# Substitutions in a minibinder against an Anaerolineae anti-sigma factor antagonist

An arginine stands out at this site, its long, charged side chain projecting from a helix between small polar residues and a hydrophobic patch. The target is the anti-sigma factor antagonist of an Anaerolineae bacterium, and the binder has 63 residues in three helices.

Target sequence: MDNFSVNQAVSGDVAVVTIAGRVDSLTSVTLESELSKAMKEHKKIVLDMKSVEYLSSAGVRAIMKVLQSTQKSGGGVKLASLSKTVSEVLENVGVTQFVQTFSSTDEAVTSF

Starting binder: MREIFRYLLRYIERRLGRRFSRRERREVRKIIREAARFAEEFGEDFEEVIHLYADLMLFKMLN

Here is the predicted structure of the unmutated complex.
């Protein structure tokens, strides 16, 4: 059973958004909504992707929107704990040229 | 291909606020081919993937 979820926590001035399950064209709508909420309060976003099983092009687009928005506000978005499969998707489309990835959430937060 | 090309070109130009040159239109055709390869490789809907590649192109041009 695929359980998609998005949860937020705060570490200092960084919003840590934990994503689980499949990010597809349907669930990416929820992801975009949650990221929009996080961006209202925080310029610095870490996406904890340890439990992401699948990342569609719609999910990648959601990440791109956050990157663009946070850059405009002087912040940023960083990704943590990518699976090999998710990492391959992001590398294939070229997103990793513009966003830093880290093996852990703590490393990503500290890098700000 | 021609219908998708025109759609994507209009999508990009509208957001960019200007028309593409001949070289830039060549790049649009290139990203359509890349999107097709990606959609097939990862089993994704081509229409979803072309919007991703268009948004990425826009992001690169605006940054």
């Amino acid at each position: 059973m695929d359980n998609f979820s998005v949860n937020q926590a705060v570490s200092g001035d960084v919003a840590v958004v934990t994503i689980a399950g499949r990010v597809d064209s349907l669930t990416s709508v929820t992801l975009e909504s949650e990221l929009s909420k996080a961006m209202k309060e925080h310029k610095k976003i870490v996406l904890d992707m340890k439990s992401v099983e699948y990342l569609s092009s719609a999910g990648v687009r959601a990440i791109m929107k956050v990157l663009q928005s946070t850059q405009k506000s002087g912040g940023g978005v960083k990704l943590a704990s990518l699976s090999k499969t998710v990492s391959e998707v992001l590398e294939n489309v070229g997103v990793t040229q513009f966003v830093q990835t880290f093996s852990s959430t703590d490393e990503a937060v500290t890098s700000f | 291909m021609r219908e998708i090309f025109r759609y994507l070109l209009r999508y990009i130009e509208r957001r960019l606020g200007r028309r593409f040159s001949r070289r830039e239109r060549r790049e649009v055709r290139k990203i359509i081919r890349e999107a097709a390869r990606f959609a097939e490789e990862f089993g994704e809907d081509f229409e979803e993937v072309i919007h991703l590649y268009a948004d990425l192109m826009l992001f690169k041009m605006l940054n």

The structures are computed, and every effect is judged from the modelled interface, with no laboratory measurement. All substitutions are in the binder. Each variant is built on and compared with the template, the best design so far.

1. Phenylalanine 42 to tyrosine with leucine 56 to isoleucine is predicted to be beneficial. In helix 2, Tyr42 keeps its packing on target Val89 and now hydrogen-bonds to Asn92. In helix 3, Ile56 adds target Val95 to Met64 and Val93. Either refinement could account for the gain, and this variant becomes the template.

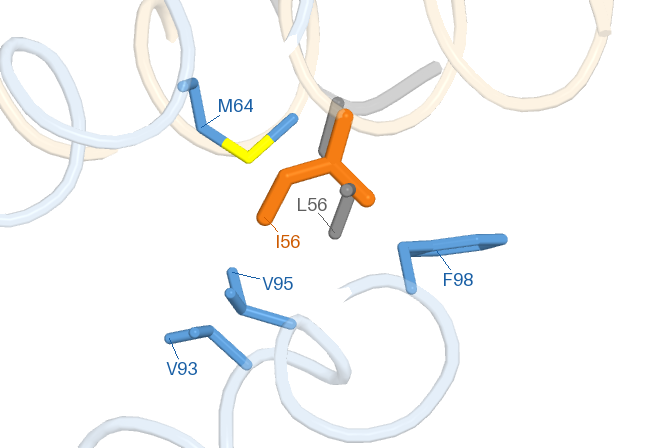
Leucine 56 to isoleucine beside target Met64, Val93 and Val95, with the old side chain gray, the new one orange and target residues blue. Throughout, dashed lines are the polar contacts of just the one model drawn; the discussion ignores those that don't recur across predictions.

2. With aspartate 55 to tryptophan and lysine 60 to phenylalanine, both in helix 3, predicted affinity decreases sharply. Trp55 lies against target Arg61, Met64 and Lys65 but cannot replace the aspartate's salt bridge to Arg61. Phe60 meets target Phe98, as the lysine did. The missing charge pair is a plausible cause.

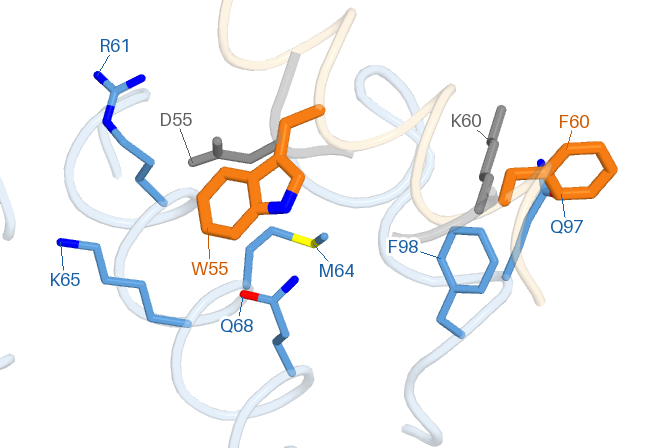
Aspartate 55 to tryptophan and lysine 60 to phenylalanine, near target Arg61, Met64, Lys65 and Phe98.

3. Histidine 51 to aspartate with phenylalanine 59 to tyrosine, again in helix 3, is predicted to be neutral. Asp51 rests on target Arg61 like the histidine. Tyr59 retains the ring's packing on target Met64, Leu67, Gln68, Gln71 and Phe98, and adds a hydrogen bond to Gln71 without net benefit. The template stands.

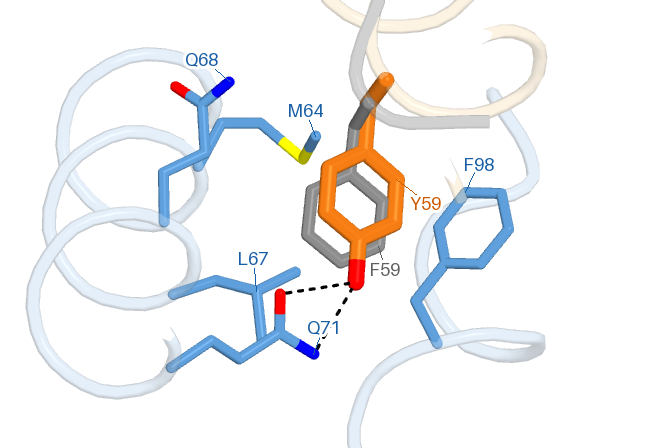
Phenylalanine 59 to tyrosine among target Met64, Leu67, Gln71 and Phe98.

4. Glutamate 44 to alanine with histidine 51 to glutamine is computed to be highly unfavorable. From the loop before helix 3, Glu44 hydrogen-bonds to target Tyr54 and to both the side chain and backbone of Ser57. Alanine loses all of this, while Gln51 still meets target Arg61. The lost bonds probably matter, though the glutamine may contribute.

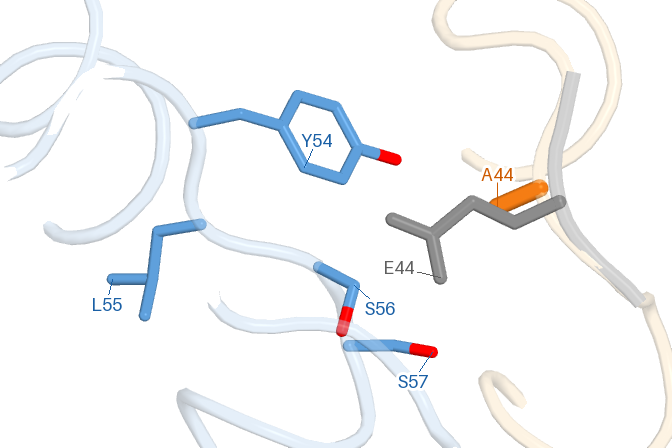
Glutamate 44 to alanine beside target Tyr54, Ser56 and Ser57.

5. Tyrosine 11 to phenylalanine, glutamate 48 to aspartate, phenylalanine 59 to serine and asparagine 63 to isoleucine give a variant far less likely to bind, by the model. Target Arg61 loses its hydrogen bond from binder Tyr11 and salt bridge from Glu48. Ser59 hydrogen-bonds to target Gln68 but gives up most of the ring's packing, and Ile63 finds no lasting partner.

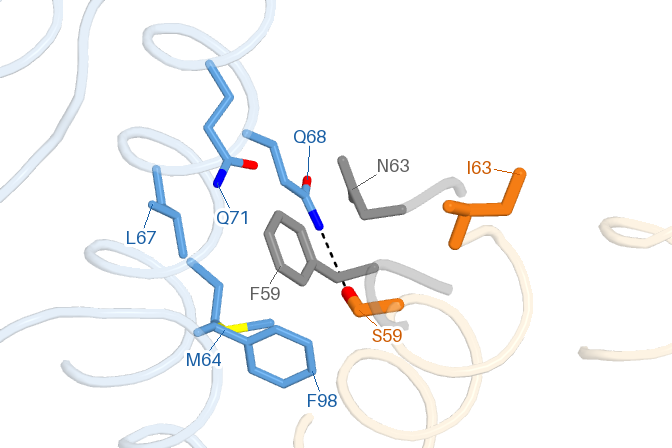
Phenylalanine 59 to serine and asparagine 63 to isoleucine, near target Leu67, Gln68, Gln71 and Phe98.

6. Valine 49 to leucine with histidine 51 to glutamine, in helix 3, is predicted to be strongly deleterious. Leu49 packs against target Ser57, which valine only grazed, and Gln51 stays on target Arg61. These contacts do not explain the drop.

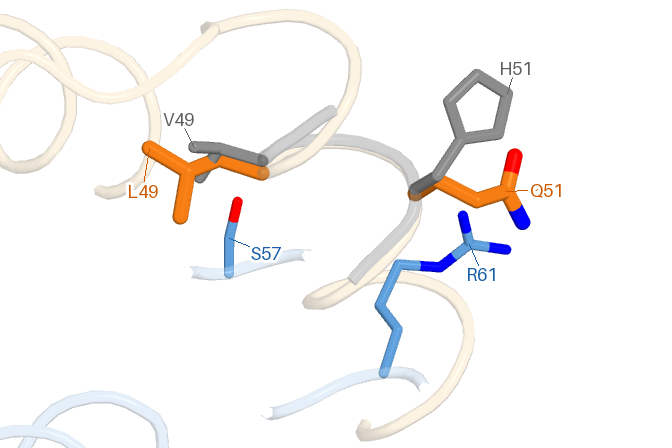
Valine 49 to leucine and histidine 51 to glutamine, by target Ser57 and Arg61.

7. For glutamate 44 to lysine with phenylalanine 59 to histidine, predicted affinity decreases steeply, and the complex cannot be modelled reliably. Lysine cannot accept the hydrogen bonds that glutamate takes from target Tyr54 and Ser57, and histidine is more polar than the ring it replaces near Leu67 and Phe98. Both may hurt.

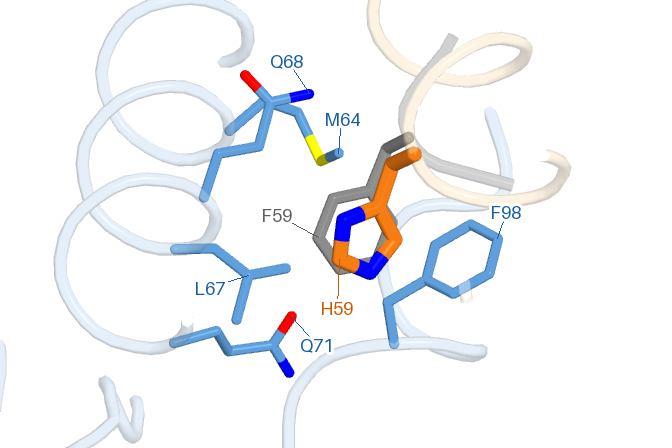
Phenylalanine 59 to histidine near target Met64, Leu67 and Phe98.

8. Glutamate 44 to arginine, glutamate 48 to isoleucine, leucine 52 to arginine and phenylalanine 59 to histidine are together computed to be very unfavorable. No dependable placement emerges. Two acids disappear, and a positive charge replaces the leucine that lay against target Arg61, so repulsion is one possible reason.

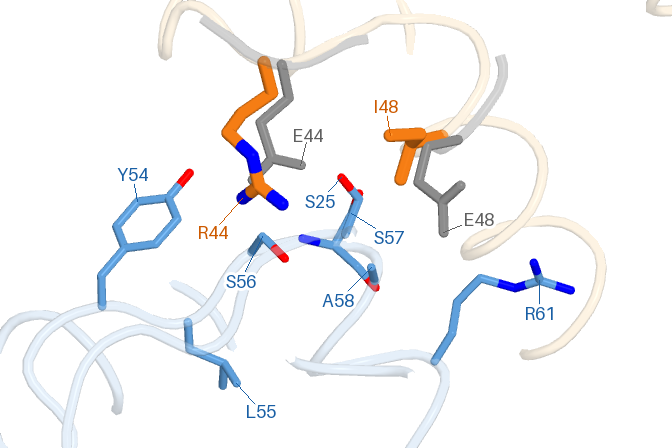
Glutamate 44 to arginine and glutamate 48 to isoleucine, overlaid on the template's pose near target Tyr54, Ser57 and Arg61.

9. With glutamate 41 to arginine, leucine 52 to asparagine, phenylalanine 59 to tyrosine and leucine 62 to glutamate, predicted affinity increases. Asn52 trades packing on target Val60 and Val93 for contact with Ala58 and a hydrogen bond to Ser57. Tyr59 leaves target Leu67, Gln71 and Phe98, lying on Met64, Lys65 and Gln68. Previously unengaged positions join in: Glu62 meets target Gln68, and Arg41 brushes Glu88 and Asn92. No single substitution can be credited, and all four enter the template.

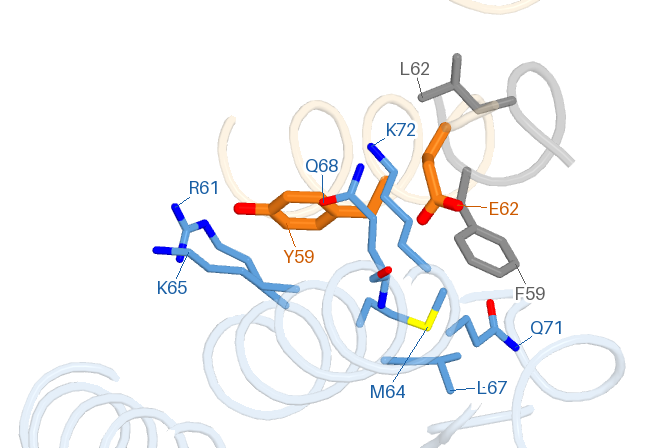
Phenylalanine 59 to tyrosine and leucine 62 to glutamate, along target Met64, Lys65 and Gln68.

10. The variant with arginine 41 to serine, glutamate 44 to tyrosine, leucine 58 to glutamine and glutamate 62 to leucine is predicted to bind much more weakly. Its position on the target is uncertain. Binder Leu58 had no stable contact to lose, whereas the carboxylate bonded to target Tyr54 and Ser57 is again removed, making position 44 the leading suspect.

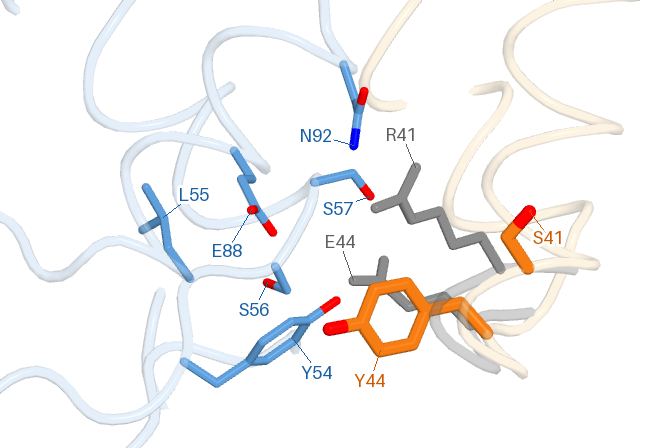
Glutamate 44 to tyrosine and arginine 41 to serine, overlaid on the template's pose near target Tyr54, Ser57, Glu88 and Asn92.

11. Asparagine 52 to alanine with aspartate 55 to valine is predicted to be deleterious. Ala52 still touches target Ser57 and Arg61 but makes no hydrogen bond, and Val55 exchanges the Arg61 salt bridge for packing on Met64. Hydrophobic contact again seems a poor replacement for that charge pair.

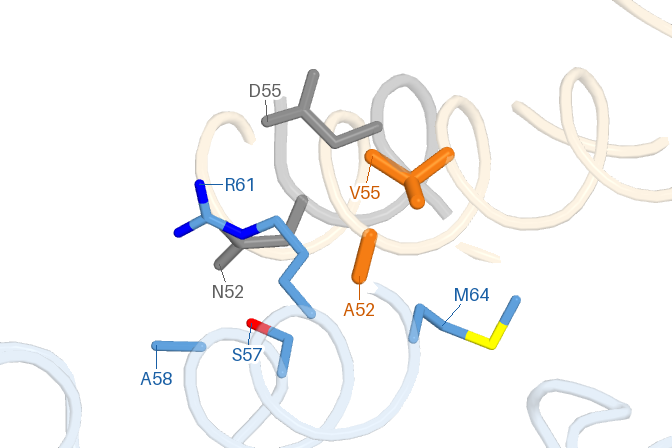
Asparagine 52 to alanine and aspartate 55 to valine, by target Ser57, Arg61 and Met64.

12. Tyrosine 42 to tryptophan with tyrosine 53 to leucine leaves the binder much less likely to bind, by the model. Trp42 packs on target Tyr54, Thr85 and Val89, and Leu53 stays on Val93. Both hydroxyls are gone, however, along with their hydrogen bonds to the side chain and backbone of target Asn92, which may explain the loss.

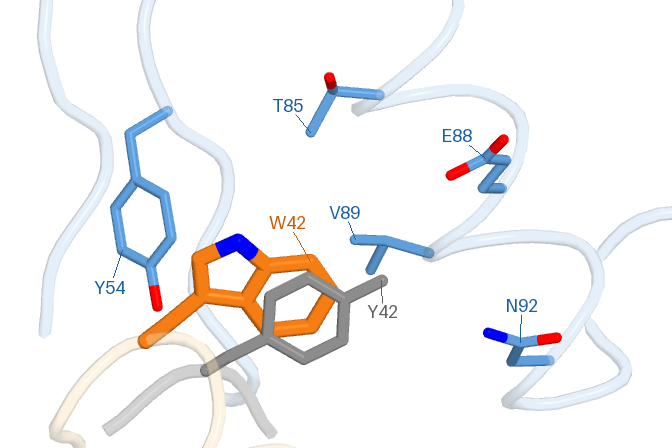
Tyrosine 42 to tryptophan among target Tyr54, Thr85, Val89 and Asn92.

13. Isoleucine 4 to alanine, isoleucine 12 to leucine, glutamate 34 to lysine and asparagine 52 to leucine leave predicted affinity essentially unchanged. The first three make no persistent target contact. Leu52 gives up the hydrogen bond to target Ser57 and regains Val60 and Val93, suggesting that either chemistry can serve here. The template is retained.

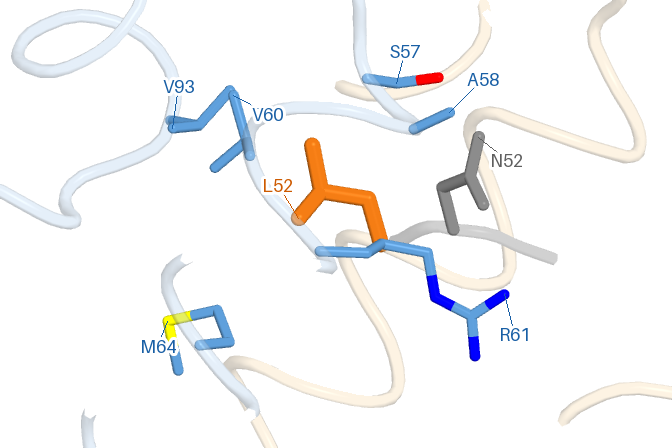
Asparagine 52 to leucine near target Ser57, Val60, Arg61 and Val93.

14. Arginine 41 to methionine with tyrosine 59 to histidine is computed to be markedly unfavorable. Met41 loses the faint contact with target Glu88 and Asn92. His59 keeps the tyrosine's neighbors and even hydrogen-bonds to target Gln68, so local contacts explain little. Binder Phe38 leaves target Ser57, Asn92 and Val93, hinting at a shifted helix 2.

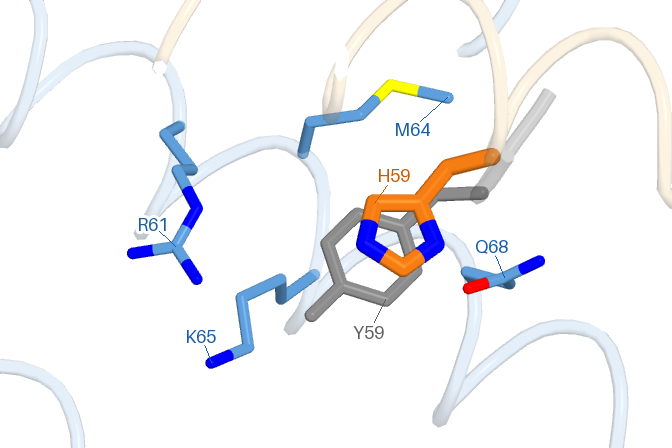
Tyrosine 59 to histidine beside target Met64, Lys65 and Gln68.

15. With tyrosine 42 to leucine, tyrosine 59 to serine, glutamate 62 to tyrosine and asparagine 63 to aspartate, predicted affinity decreases greatly. The model settles on no trustworthy arrangement. Removing the rings that covered target Val89 and Met64 may weaken both ends of the interface at once.

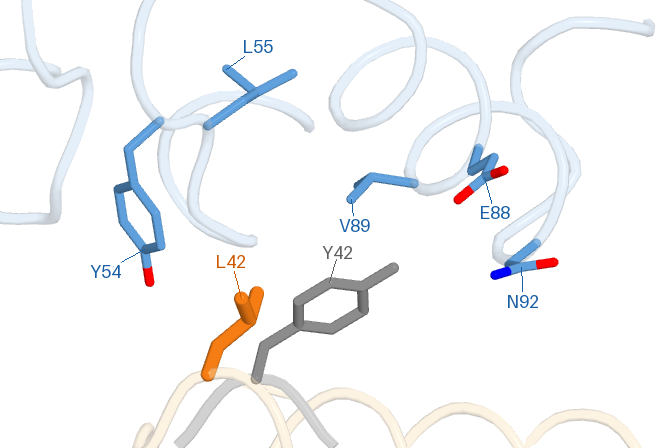
Tyrosine 42 to leucine near target Tyr54, Val89 and Asn92.

16. The variant with tyrosine 59 to phenylalanine and asparagine 63 to leucine is predicted to bind more tightly. Phe59 keeps target Met64, Lys65 and Gln68. The terminal asparagine only skimmed target Lys72, whereas Leu63 packs on Leu67, Gln68, Gln71 and Phe98. Covering the patch that binder residue 59 vacated in variant 9 is the likely gain. This becomes the template.

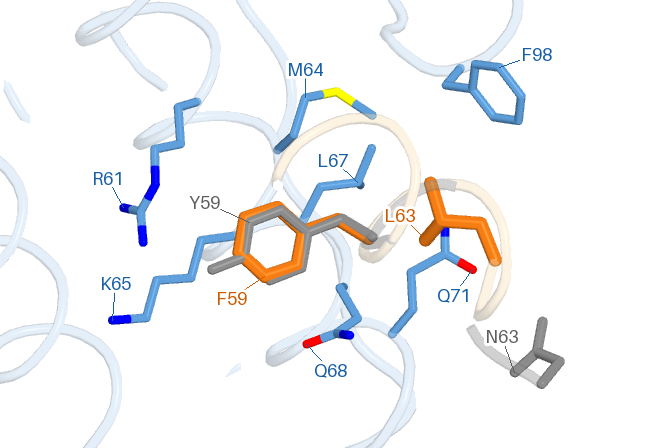
Tyrosine 59 to phenylalanine and asparagine 63 to leucine, against target Met64, Leu67, Gln68 and Phe98.

17. Histidine 51 to aspartate with phenylalanine 59 to tyrosine is predicted to be strongly deleterious, although the same pair was neutral in variant 3. Position 51 makes no stable target contact before or after. Tyr59 moves onto target Leu67, Gln71 and Phe98, where it may now compete with binder Leu63, and binder Tyr42 loses its hydrogen bond to target Asn92.

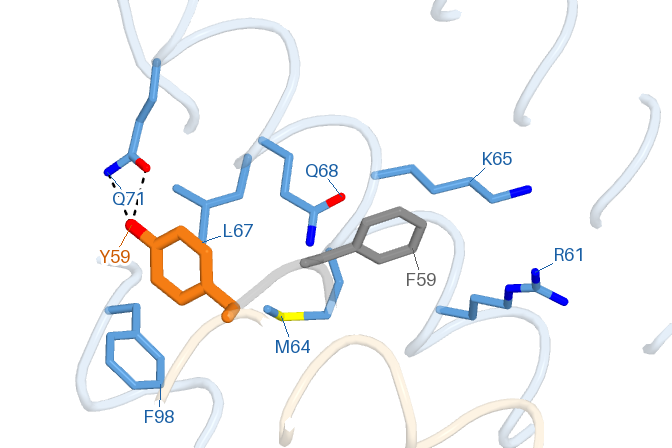
Phenylalanine 59 to tyrosine near target Met64, Leu67, Gln71 and Phe98.

Variant 16 is the best design overall, with a confidently modelled interface and a predicted affinity far above the starting binder's. It carries Arg41, Tyr42, Asn52, Ile56, Glu62 and Leu63.

Final binder: MREIFRYLLRYIERRLGRRFSRRERREVRKIIREAARFAERYGEDFEEVIHNYADIMLFKMEL

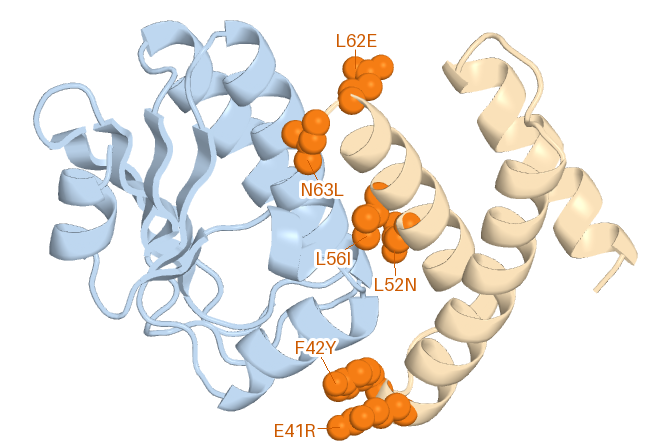
The final complex, with the target pale blue, the binder pale orange and side chains that differ from the start as orange spheres.

The predictions favor a binder that satisfies this target's polar groups while covering its hydrophobic surface, though combined substitutions leave individual contributions inferred. On the polar side, they favor glutamate at binder position 44 for target Tyr54 and Ser57, aspartate at 55 for target Arg61, and tyrosines at 42 and 53 for target Asn92. Binder position 52 appears to accept asparagine or leucine.

For packing, they favor binder Phe38 over target Val89 and Val93, Ile56 against target Met64 and Val93, Phe59 along target Met64 and Gln68, and Leu63 on target Leu67 and Phe98.

They disfavor replacing either acid at binder positions 44 and 55, removing the tyrosine hydroxyls that reach target Asn92, and placing serine or histidine at binder position 59. Both variants with glutamine at binder position 51 also fare poorly. Tyrosine at 59 is tolerated in earlier templates but looks risky alongside binder Leu63.